An arginine near the target's C-terminus is the most distinctive residue of this site: the starting binder hydrogen-bonds to its backbone, packs against its side chain and pairs its charge with a glutamate. The target is a glycine N-acyltransferase-like protein from Haliotis, possibly just one domain of it, and the binder is a 90-residue miniprotein. All structures and outcomes here come from comparing computed models, with nothing measured.

Target sequence: MFLIPLRPIPEGFKMTGLKPEQAAVVNSLWKYNDDKHSEIYIQDIIGKLPSCCLYDADGAMVGFALNYHYGAVGMLHVLAEHRGKGYAKVIMSHLASLCLQQCDEVFVLPDEENVASIKLHEDIGFKQVPDSKRVALVVE

Starting binder: MDEEFERLVERATRILEERGFRVRRIDISTPLVVPNKGDGRYKPQNPEEYLGRGPGARALVFIENYNTDEEELLEFLRTYDFREWRRRYQ

Backbone model:
């Protein structure tokens, strides 16, 4: 039994894990990509960690999300022509459920200004941890 | 509490700088969590879970006021081979 209510996959659509050869497409759509360096990382985590990719009835990619090596889920992306239809919640609820089979918790780290992302994750059951702070130190 | 957290961030930064790295700080607002068990506080299971991927295959060292063991983090930062991290993700 999953702790997150799964949002149903639309009729005719399919959800699978990403494949390592899809790393280039994922990288090209990732806001923080740095070309080949980030693509290699993405390929590695696709090969080792849970991911979700949603396909429509014709087999075309709709969107995806990945699990980072440090436990967060993210790189959530829905292609422009598919936005506004609730697919991000479908993808993320399924990915979070997969991650919870392996871990004591799952978390996201949205930028604080990204109100839409915060709301989206709260709607599917993520909760803010009160009084918590997190700093990232970028090592040259 | 906030003073203790800031002191830890400063100590982590100093260790990295003394090893010859440039360090830039990014503040992150409250993480969102779905707990499988317990009160929703996550504890790293291995030392590399302190790291995230940054631009140009750079490591991001995550420090949290509720999950970070200070001595474990600082020892990791003194000893971890960040050149191996960069080589792995080049």
């Amino acid at each position: 039994m999953f702790l997150i209510p799964l949002r149903p996959i639309p009729e005719g659509f399919k959800m699978t894990g990403l494949k390592p050869e899809q790393a280039a497409v994922v990288n090209s759509l990732w806001k923080y990509n740095d070309d080949k360096h980030s693509e290699i990382y993405i390929q590695d985590i696709i090969g080792k960690l849970p991911s979700c990719c949603l396909y429509d009835a014709d087999g075309a990619m709709v969107g995806f999300a990945l699990n980072y090596h440090y436990g967060a889920v993210g790189m959530l992306h829905v292609l422009a022509e598919h936005r506004g239809k609730g697919y991000a919640k479908v993808i993320m609820s399924h990915l979070a459920s997969l991650c919870l089979q392996q871990c004591d918790e799952v978390f996201v780290l949205p930028d604080e200004e990204n109100v839409a992302s915060i709301k989206l994750h709260e709607d599917i059951g993520f909760k803010q941890v009160p009084d918590s702070k997190r700093v990232a130190l970028v090592v040259e | 509490m906030d003073e203790e957290f800031e002191r830890l961030v400063e100590r982590a930064t100093r260790i990295l700088e003394e090893r010859g790295f440039r360090v830039r700080r990014i503040d992150i607002s409250t993480p969102l969590v779905v707990p499988n068990k317990g009160d929703g506080r996550y504890k790293p299971q291995n030392p590399e879970e302190y790291l995230g991927r940054g631009p140009g295959a750079r490591a991001l060292v995550f420090i949290e006021n509720y999950n970070t063991d200070e001595e474990e983090l600082l020892e990791f930062l003194r000893t971890y081979d960040f050149r191996e991290w960069r080589r792995r993700y080049q």

That arginine is the target's R134, and it begins a strand running to V139. The binder's first and fourth strands both make backbone hydrogen bonds to it. Binder residues 31 to 37 thread between the target's segments around V106 and K127, while the binder's third strand and last helix approach the target helix bearing H37 and Y41. Each step mutates the parent, meaning the best design so far, and is compared with it.

Step 1, V34→I, is expected to help. In the binder's second strand, valine packs against the target's I4, V106 and F126. Isoleucine keeps these contacts and the backbone hydrogen bond to V106, and also reaches L100 and G125. The extra carbon probably fills this hydrophobic pocket better while retaining the β-branching that suits a strand. This design becomes the parent.

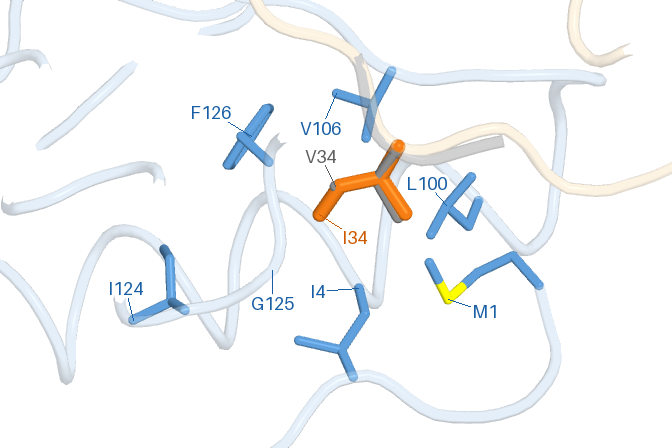
V34→I, with the old side chain in gray, the new one in orange and target residues including I4, L100, V106 and F126 in blue. In every panel, a dashed line is a polar contact in that particular model; the text follows the consensus of the predictions, so the two can differ.

Step 2, F21→L, makes little difference to the prediction. Either residue packs on the target's V139 from the loop before the binder's first strand, so the contact apparently doesn't need an aromatic ring. The parent stays.

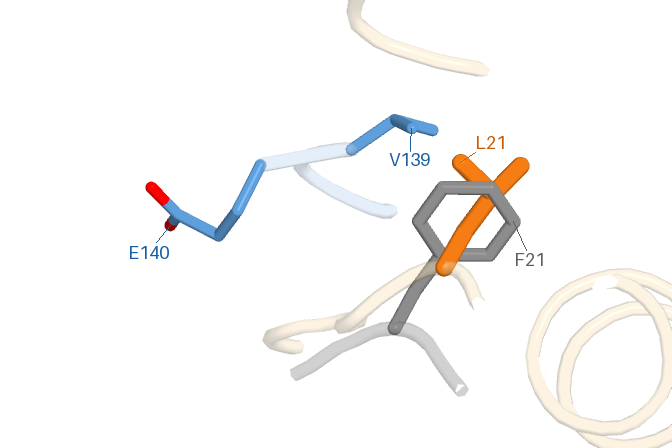
F21→L beside the target's V139 and E140.

With V33→F in step 3, the prediction is again about level. Like valine, phenylalanine lies against the target's E105, F107 and V129 and keeps the backbone hydrogen bond to K127. The ring seems to fit without finding a new partner, and it is not kept.

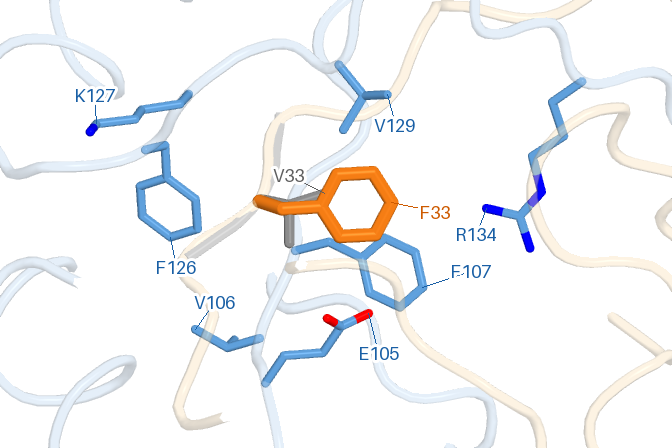
V33→F with the target's E105, F107, K127 and V129.

Step 4 is Y89→S, which comes out behind in the prediction. Tyrosine in the binder's last helix packs on the target's Y41, whereas serine makes no lasting contact. It is presumably too short to replace the ring-against-ring packing, so Y89 remains.

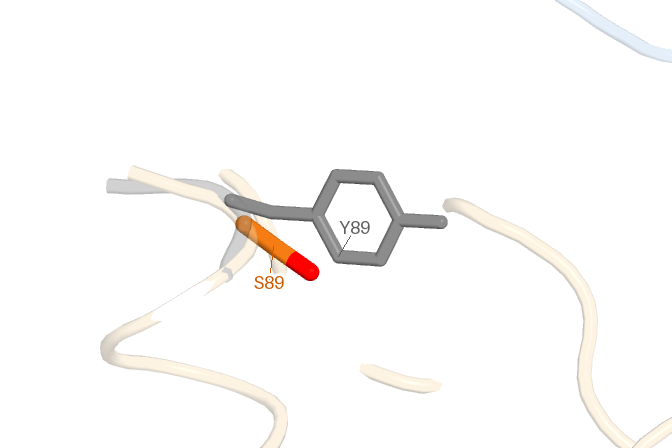
Y89→S, with the old binder overlaid on the new pose and no target residue near enough to show.

P35→L, in step 5, comes out ahead in the prediction. Proline in the binder's second strand only grazes the target's D104 and E105. Leucine packs on F2, L100, V106, G125 and F126 and hydrogen-bonds to the backbone of V106, largely taking over the role of binder I34. The strand has effectively slid by one residue, leaving I34 against the target's E105, F107 and V129.

Proline lacks a backbone NH, so removing it plausibly allows this new pairing, and the gain need not come from leucine's bulk. This is the new parent.

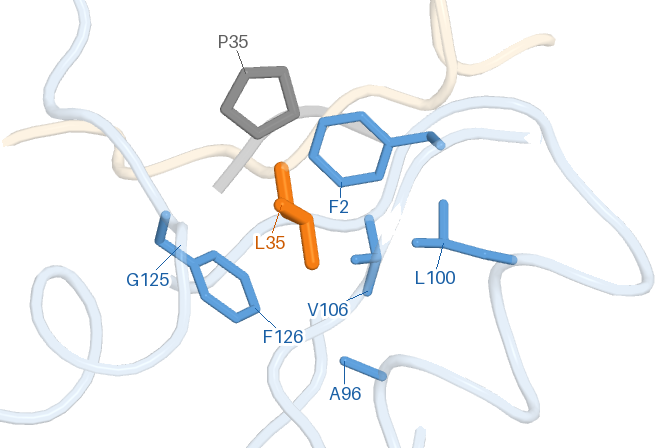
P35→L near the target's F2, L100, V106 and F126, with the old binder overlaid on the new pose.

In step 6, F82→D is expected to hurt. The phenylalanine, in the binder's last helix, packs on the target's V139, and aspartate holds no contact at all. A short, charged side chain is a poor partner for valine, which likely explains the loss. The parent keeps F82.

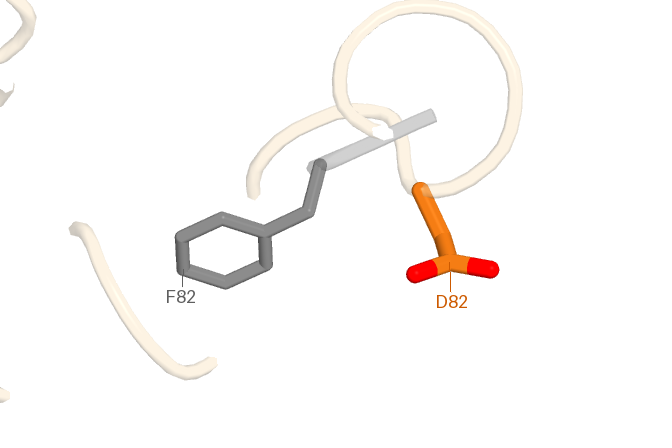
F82→D, with the old binder overlaid on the new pose and no target residue within drawing range.

Step 7, T30→N, also falls behind in the prediction and is dropped. Threonine, in the loop leading into the binder's second strand, rests on the target's P110, while asparagine merely brushes E112. Binder P31 loses its packing on the target's Q128 too. In this parent, asparagine seems to give up a contact without finding a replacement.

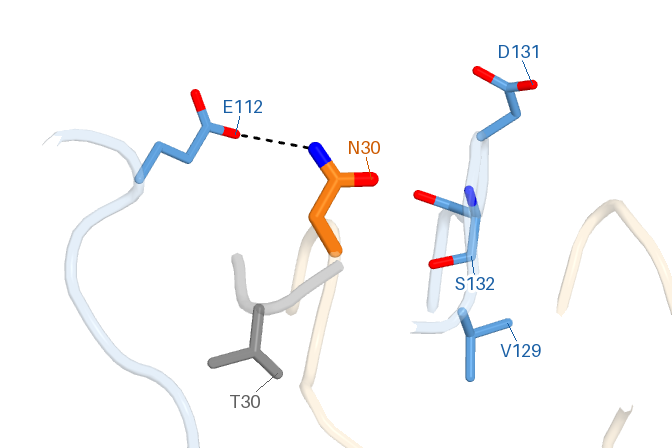
T30→N near the target's E112, V129, D131 and S132, with the old binder overlaid on the new pose.

P31→S, step 8, is expected to hurt. Proline packs on the target's I118 and Q128. Serine trades this for a backbone hydrogen bond to V129, which binder L32 loses, along with its packing on the target's F107 and V129. Proline may be holding the loop so that its neighbour sits properly, and it is retained.

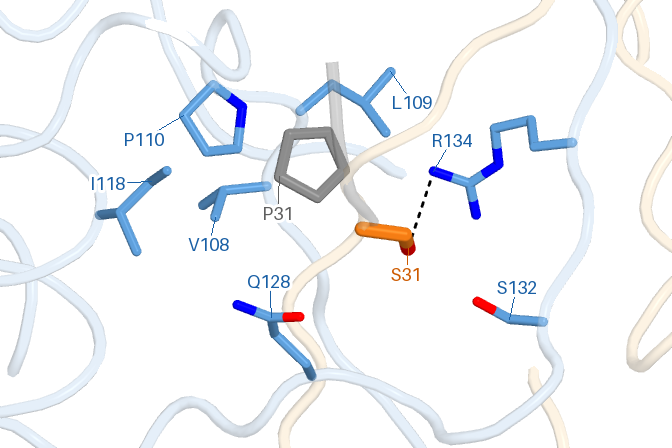
P31→S with the target's P110, I118 and Q128.

Step 9 combines I34→P/F62→H/Q90→V and lands far behind in the prediction. Binder position 34 loses its backbone hydrogen bond to the target's K127 and returns to the pocket at I4, V106 and F126, suggesting that the strand slips back. In the binder's fourth strand, histidine gives up phenylalanine's packing on the target's Y70, R134 and A136 for a contact with E105 and a hydrogen bond to R134. The binder's terminal residue goes from grazing the target's H37 and I40 to no stable contact.

A proline in a paired strand is a natural suspect, but the mutations cannot be separated here. None is kept.

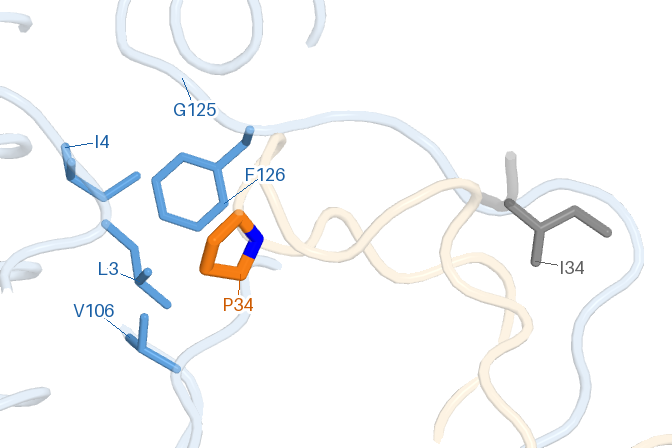
I34→P by the target's I4, V106 and F126, with the old binder overlaid on the new pose.

Step 10, R53→Y, is expected to help a great deal. Arginine in the binder's third strand forms a salt bridge with the target's D34 and packs on S38 and Y41. Tyrosine packs on W30, D34, H37, S38 and Y41, and hydrogen-bonds to D34 and the backbone of S38. A rigid ring with a polar tip seems to suit this mixed aromatic and polar patch well enough to outweigh the lost charge pair. The design takes over as parent.

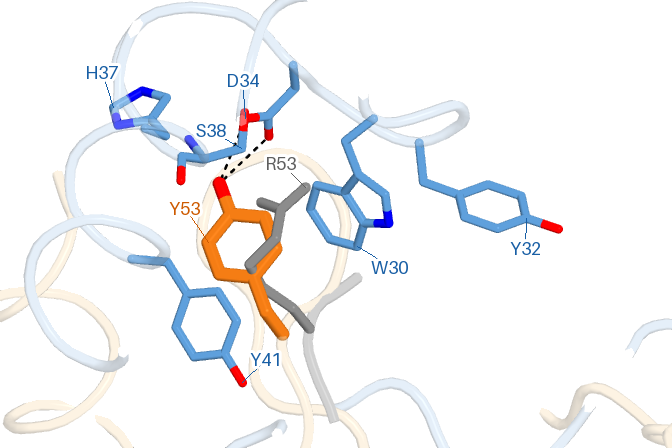
R53→Y among the target's W30, D34, H37, S38 and Y41.

V33→A, in step 11, comes out far behind in the prediction. Since the strand slid, this binder valine has been hydrogen-bonding to the backbone of the target's V108, and here it packs on V108, P110, F126, K127 and Q128. Alanine leaves that pocket, touching F107 and bonding to the backbone of K127 instead. A methyl group is probably too small to anchor the strand there, so valine stays.

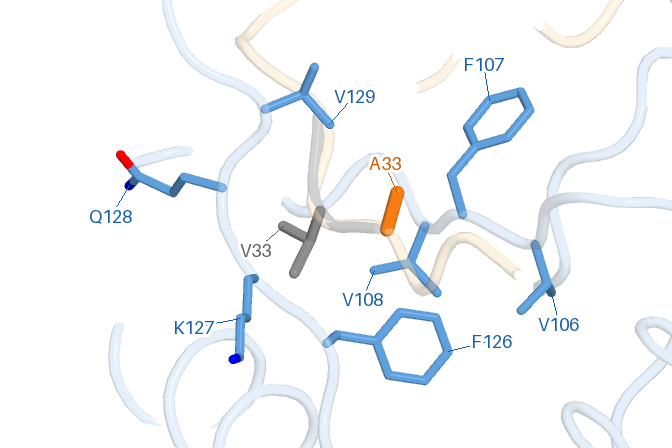
V33→A with the target's F107, V108, F126 and K127.

Step 12, I63→V, leaves the prediction essentially unchanged. In the binder's fourth strand, valine preserves the backbone hydrogen bond to the target's V135 but no longer packs on L137. That side-chain contact seems dispensable, though the parent is not replaced.

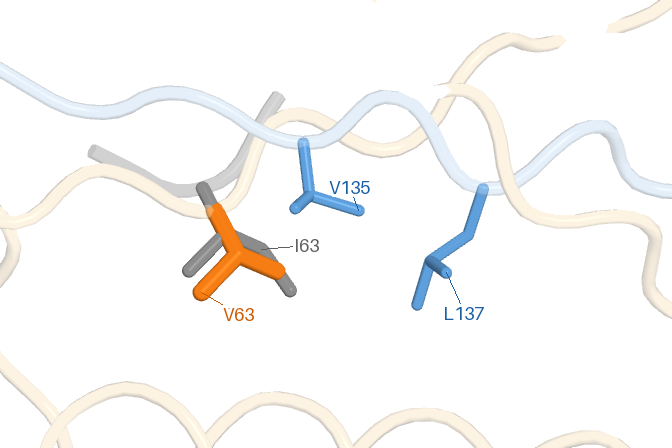
I63→V next to the target's V135 and L137.

For step 13, G54→M is expected to hurt badly. Glycine, directly after binder Y53, hardly touches the target's D34, while methionine packs on V138. The added contact does not explain the result. Glycine may permit a backbone shape or a close fit that a long side chain disrupts, and the parent keeps it.

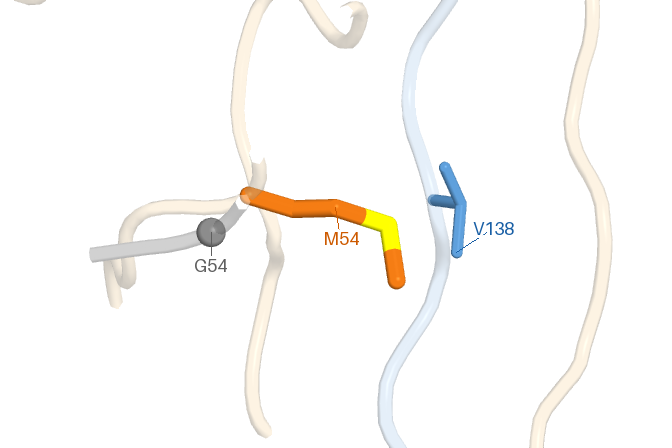
G54→M and the target's V138.

Step 14, R24→M, is about neutral in the prediction and is not adopted. Methionine in the binder's first strand keeps the backbone hydrogen bond and packing with the target's V138, but loses arginine's salt bridge to E140. That charge pair at the end of the target chain appears to contribute little.

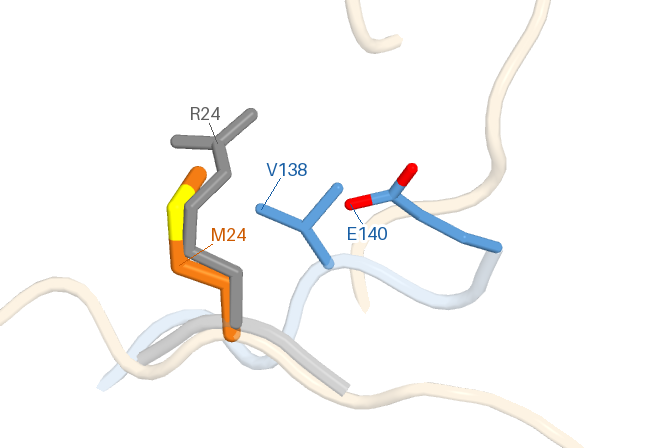
R24→M beside the target's V138 and E140.

Y53→T, step 15, drops far behind in the prediction. Threonine just grazes the target's H37, losing tyrosine's packing across W30, D34, S38 and Y41 as well as its hydrogen bonds. A hydroxyl on so short a side chain apparently cannot reach these partners. Y53 stays.

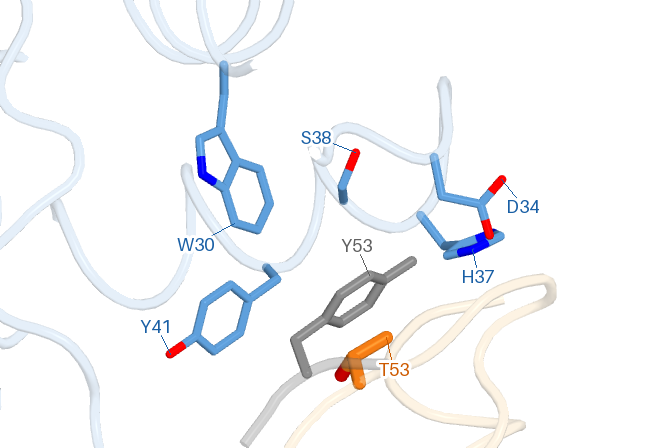
Y53→T with the target's W30, D34, H37, S38 and Y41.

Step 16 brings S29→K/T30→N/V33→L, which together are expected to help. Lysine gives up serine's hydrogen bond to the target's E112. Asparagine keeps threonine's packing on the target's L109 and P110, loses a backbone hydrogen bond to R134, and gains hydrogen bonds to D111 and the backbones of L109 and P110. Leucine holds valine's contacts and extends to the target's I118.

Both the polar network and the fuller pocket could contribute, so no single mutation gets the credit. T30→N hurt on its own in an earlier parent, which suggests that its effect depends on how the loop is seated. All three mutations carry forward.

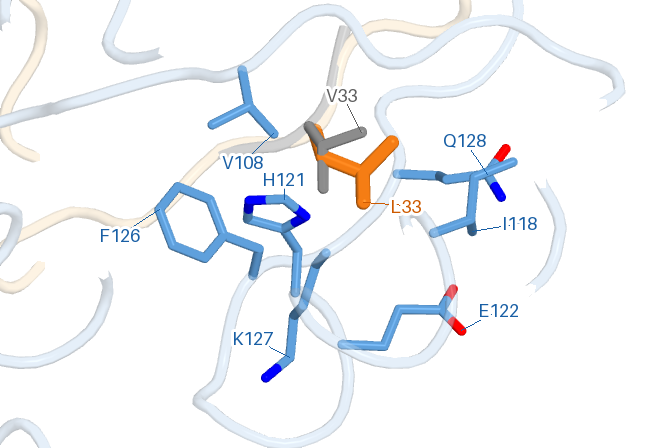
V33→L among the target's V108, I118, F126 and Q128.

In step 17, L16→I/K29→R/P55→K is expected to neither help nor hurt. Isoleucine in the binder's first helix packs on the target's V139, which leucine only skims. Binder positions 29 and 55 stay at the fringes of the target's E112 and D34, respectively. Neither new basic residue forms a salt bridge with the nearby acid, which may be why little changes. The parent stands.

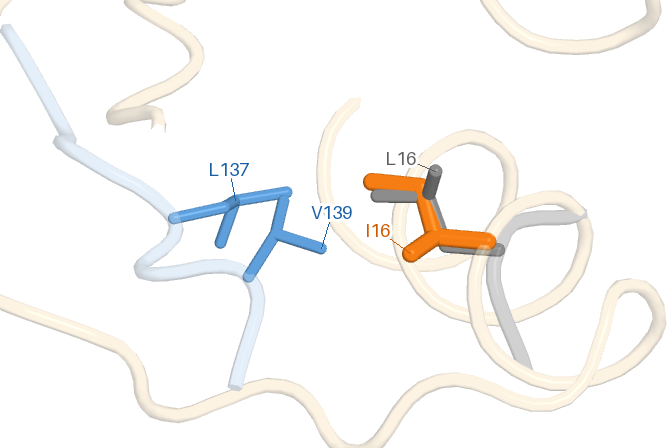
L16→I near the target's L137 and V139.

Step 18, L32→I/P55→V/A57→L, comes out even in the prediction. Isoleucine retains leucine's contacts with the target's F107, L109, V129 and S132 and adds R134. Valine remains marginal near the target's Y32 and D34, while leucine at binder position 57 now packs on H37. The extra packing, probably peripheral, brings no net gain, and the set is left behind.

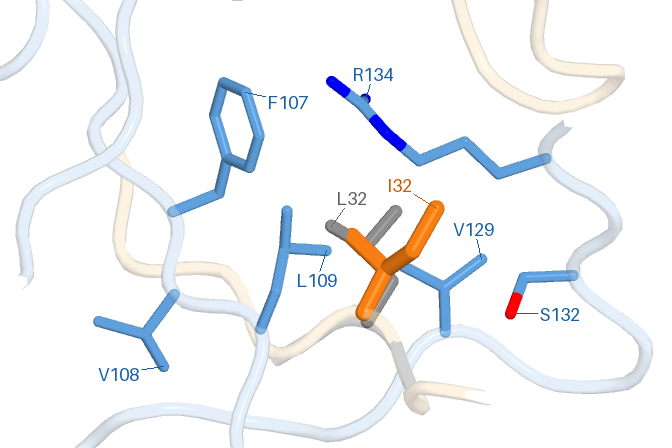
L32→I with the target's F107, L109, V129, S132 and R134.

L33→M/L35→A/N36→K, in step 19, finishes level with the parent in the prediction and is not kept. Methionine stays in the pocket at the target's V108, reaching H121 and E122 while losing K127. Alanine still touches the target's I4 and F126 and keeps the backbone hydrogen bond to V106, but sheds its packing on L100, V106 and G125. Lysine packs on the target's E105 without asparagine's hydrogen bond. Gains and losses may cancel, or backbone pairing may matter more than bulk at binder position 35.

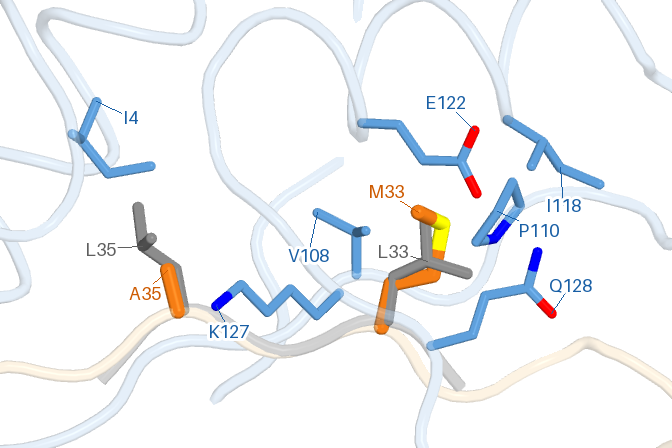
L33→M and L35→A with the target's I4, V108, P110, I118 and E122.

The best design overall is the one from step 16, carrying S29→K/T30→N/V33→L/V34→I/P35→L/R53→Y. It comes out far ahead of the start in the prediction, with a confidently modelled interface.

Final binder: MDEEFERLVERATRILEERGFRVRRIDIKNPLLILNKGDGRYKPQNPEEYLGYGPGARALVFIENYNTDEEELLEFLRTYDFREWRRRYQ

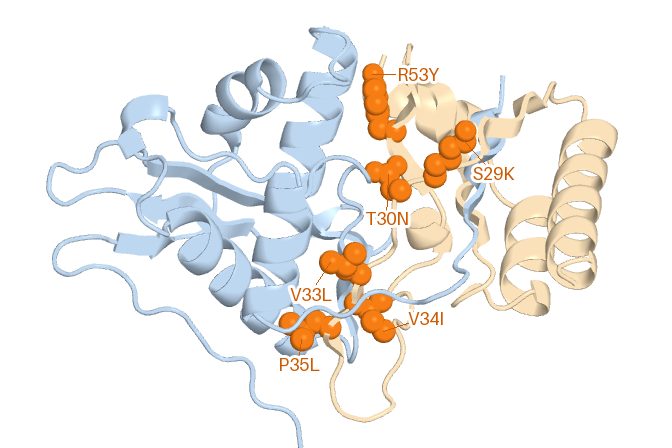
The whole final complex, with the target in pale blue, the binder in pale orange and side chains that differ from the start as orange spheres.

The predictions favor a binder that pairs its backbone along the target's R134 to V139 and threads a second segment between the stretches around V106 and K127. In that segment, binder position 33 does best with a medium-sized hydrophobic residue facing the target's V108, I118 and F126. Positions 34 and 35 need to hydrogen-bond through their backbones, with isoleucine and leucine as the preferred pair here. Proline suits binder position 31, while the choice at position 30 depends on its surroundings.

On the target's helical side, the models strongly prefer tyrosine at binder position 53, against the target's W30, D34, H37, S38 and Y41, with glycine after it. They also favor keeping binder F82 on the target's V139 and binder Y89 on the target's Y41. Binder positions 21, 24 and 63 tolerate the substitutions tried. The changes to avoid, going by the predictions, are small or short polar residues at 33, 53, 82 and 89, a long side chain at 54, and proline at 35 or, less certainly, at 34.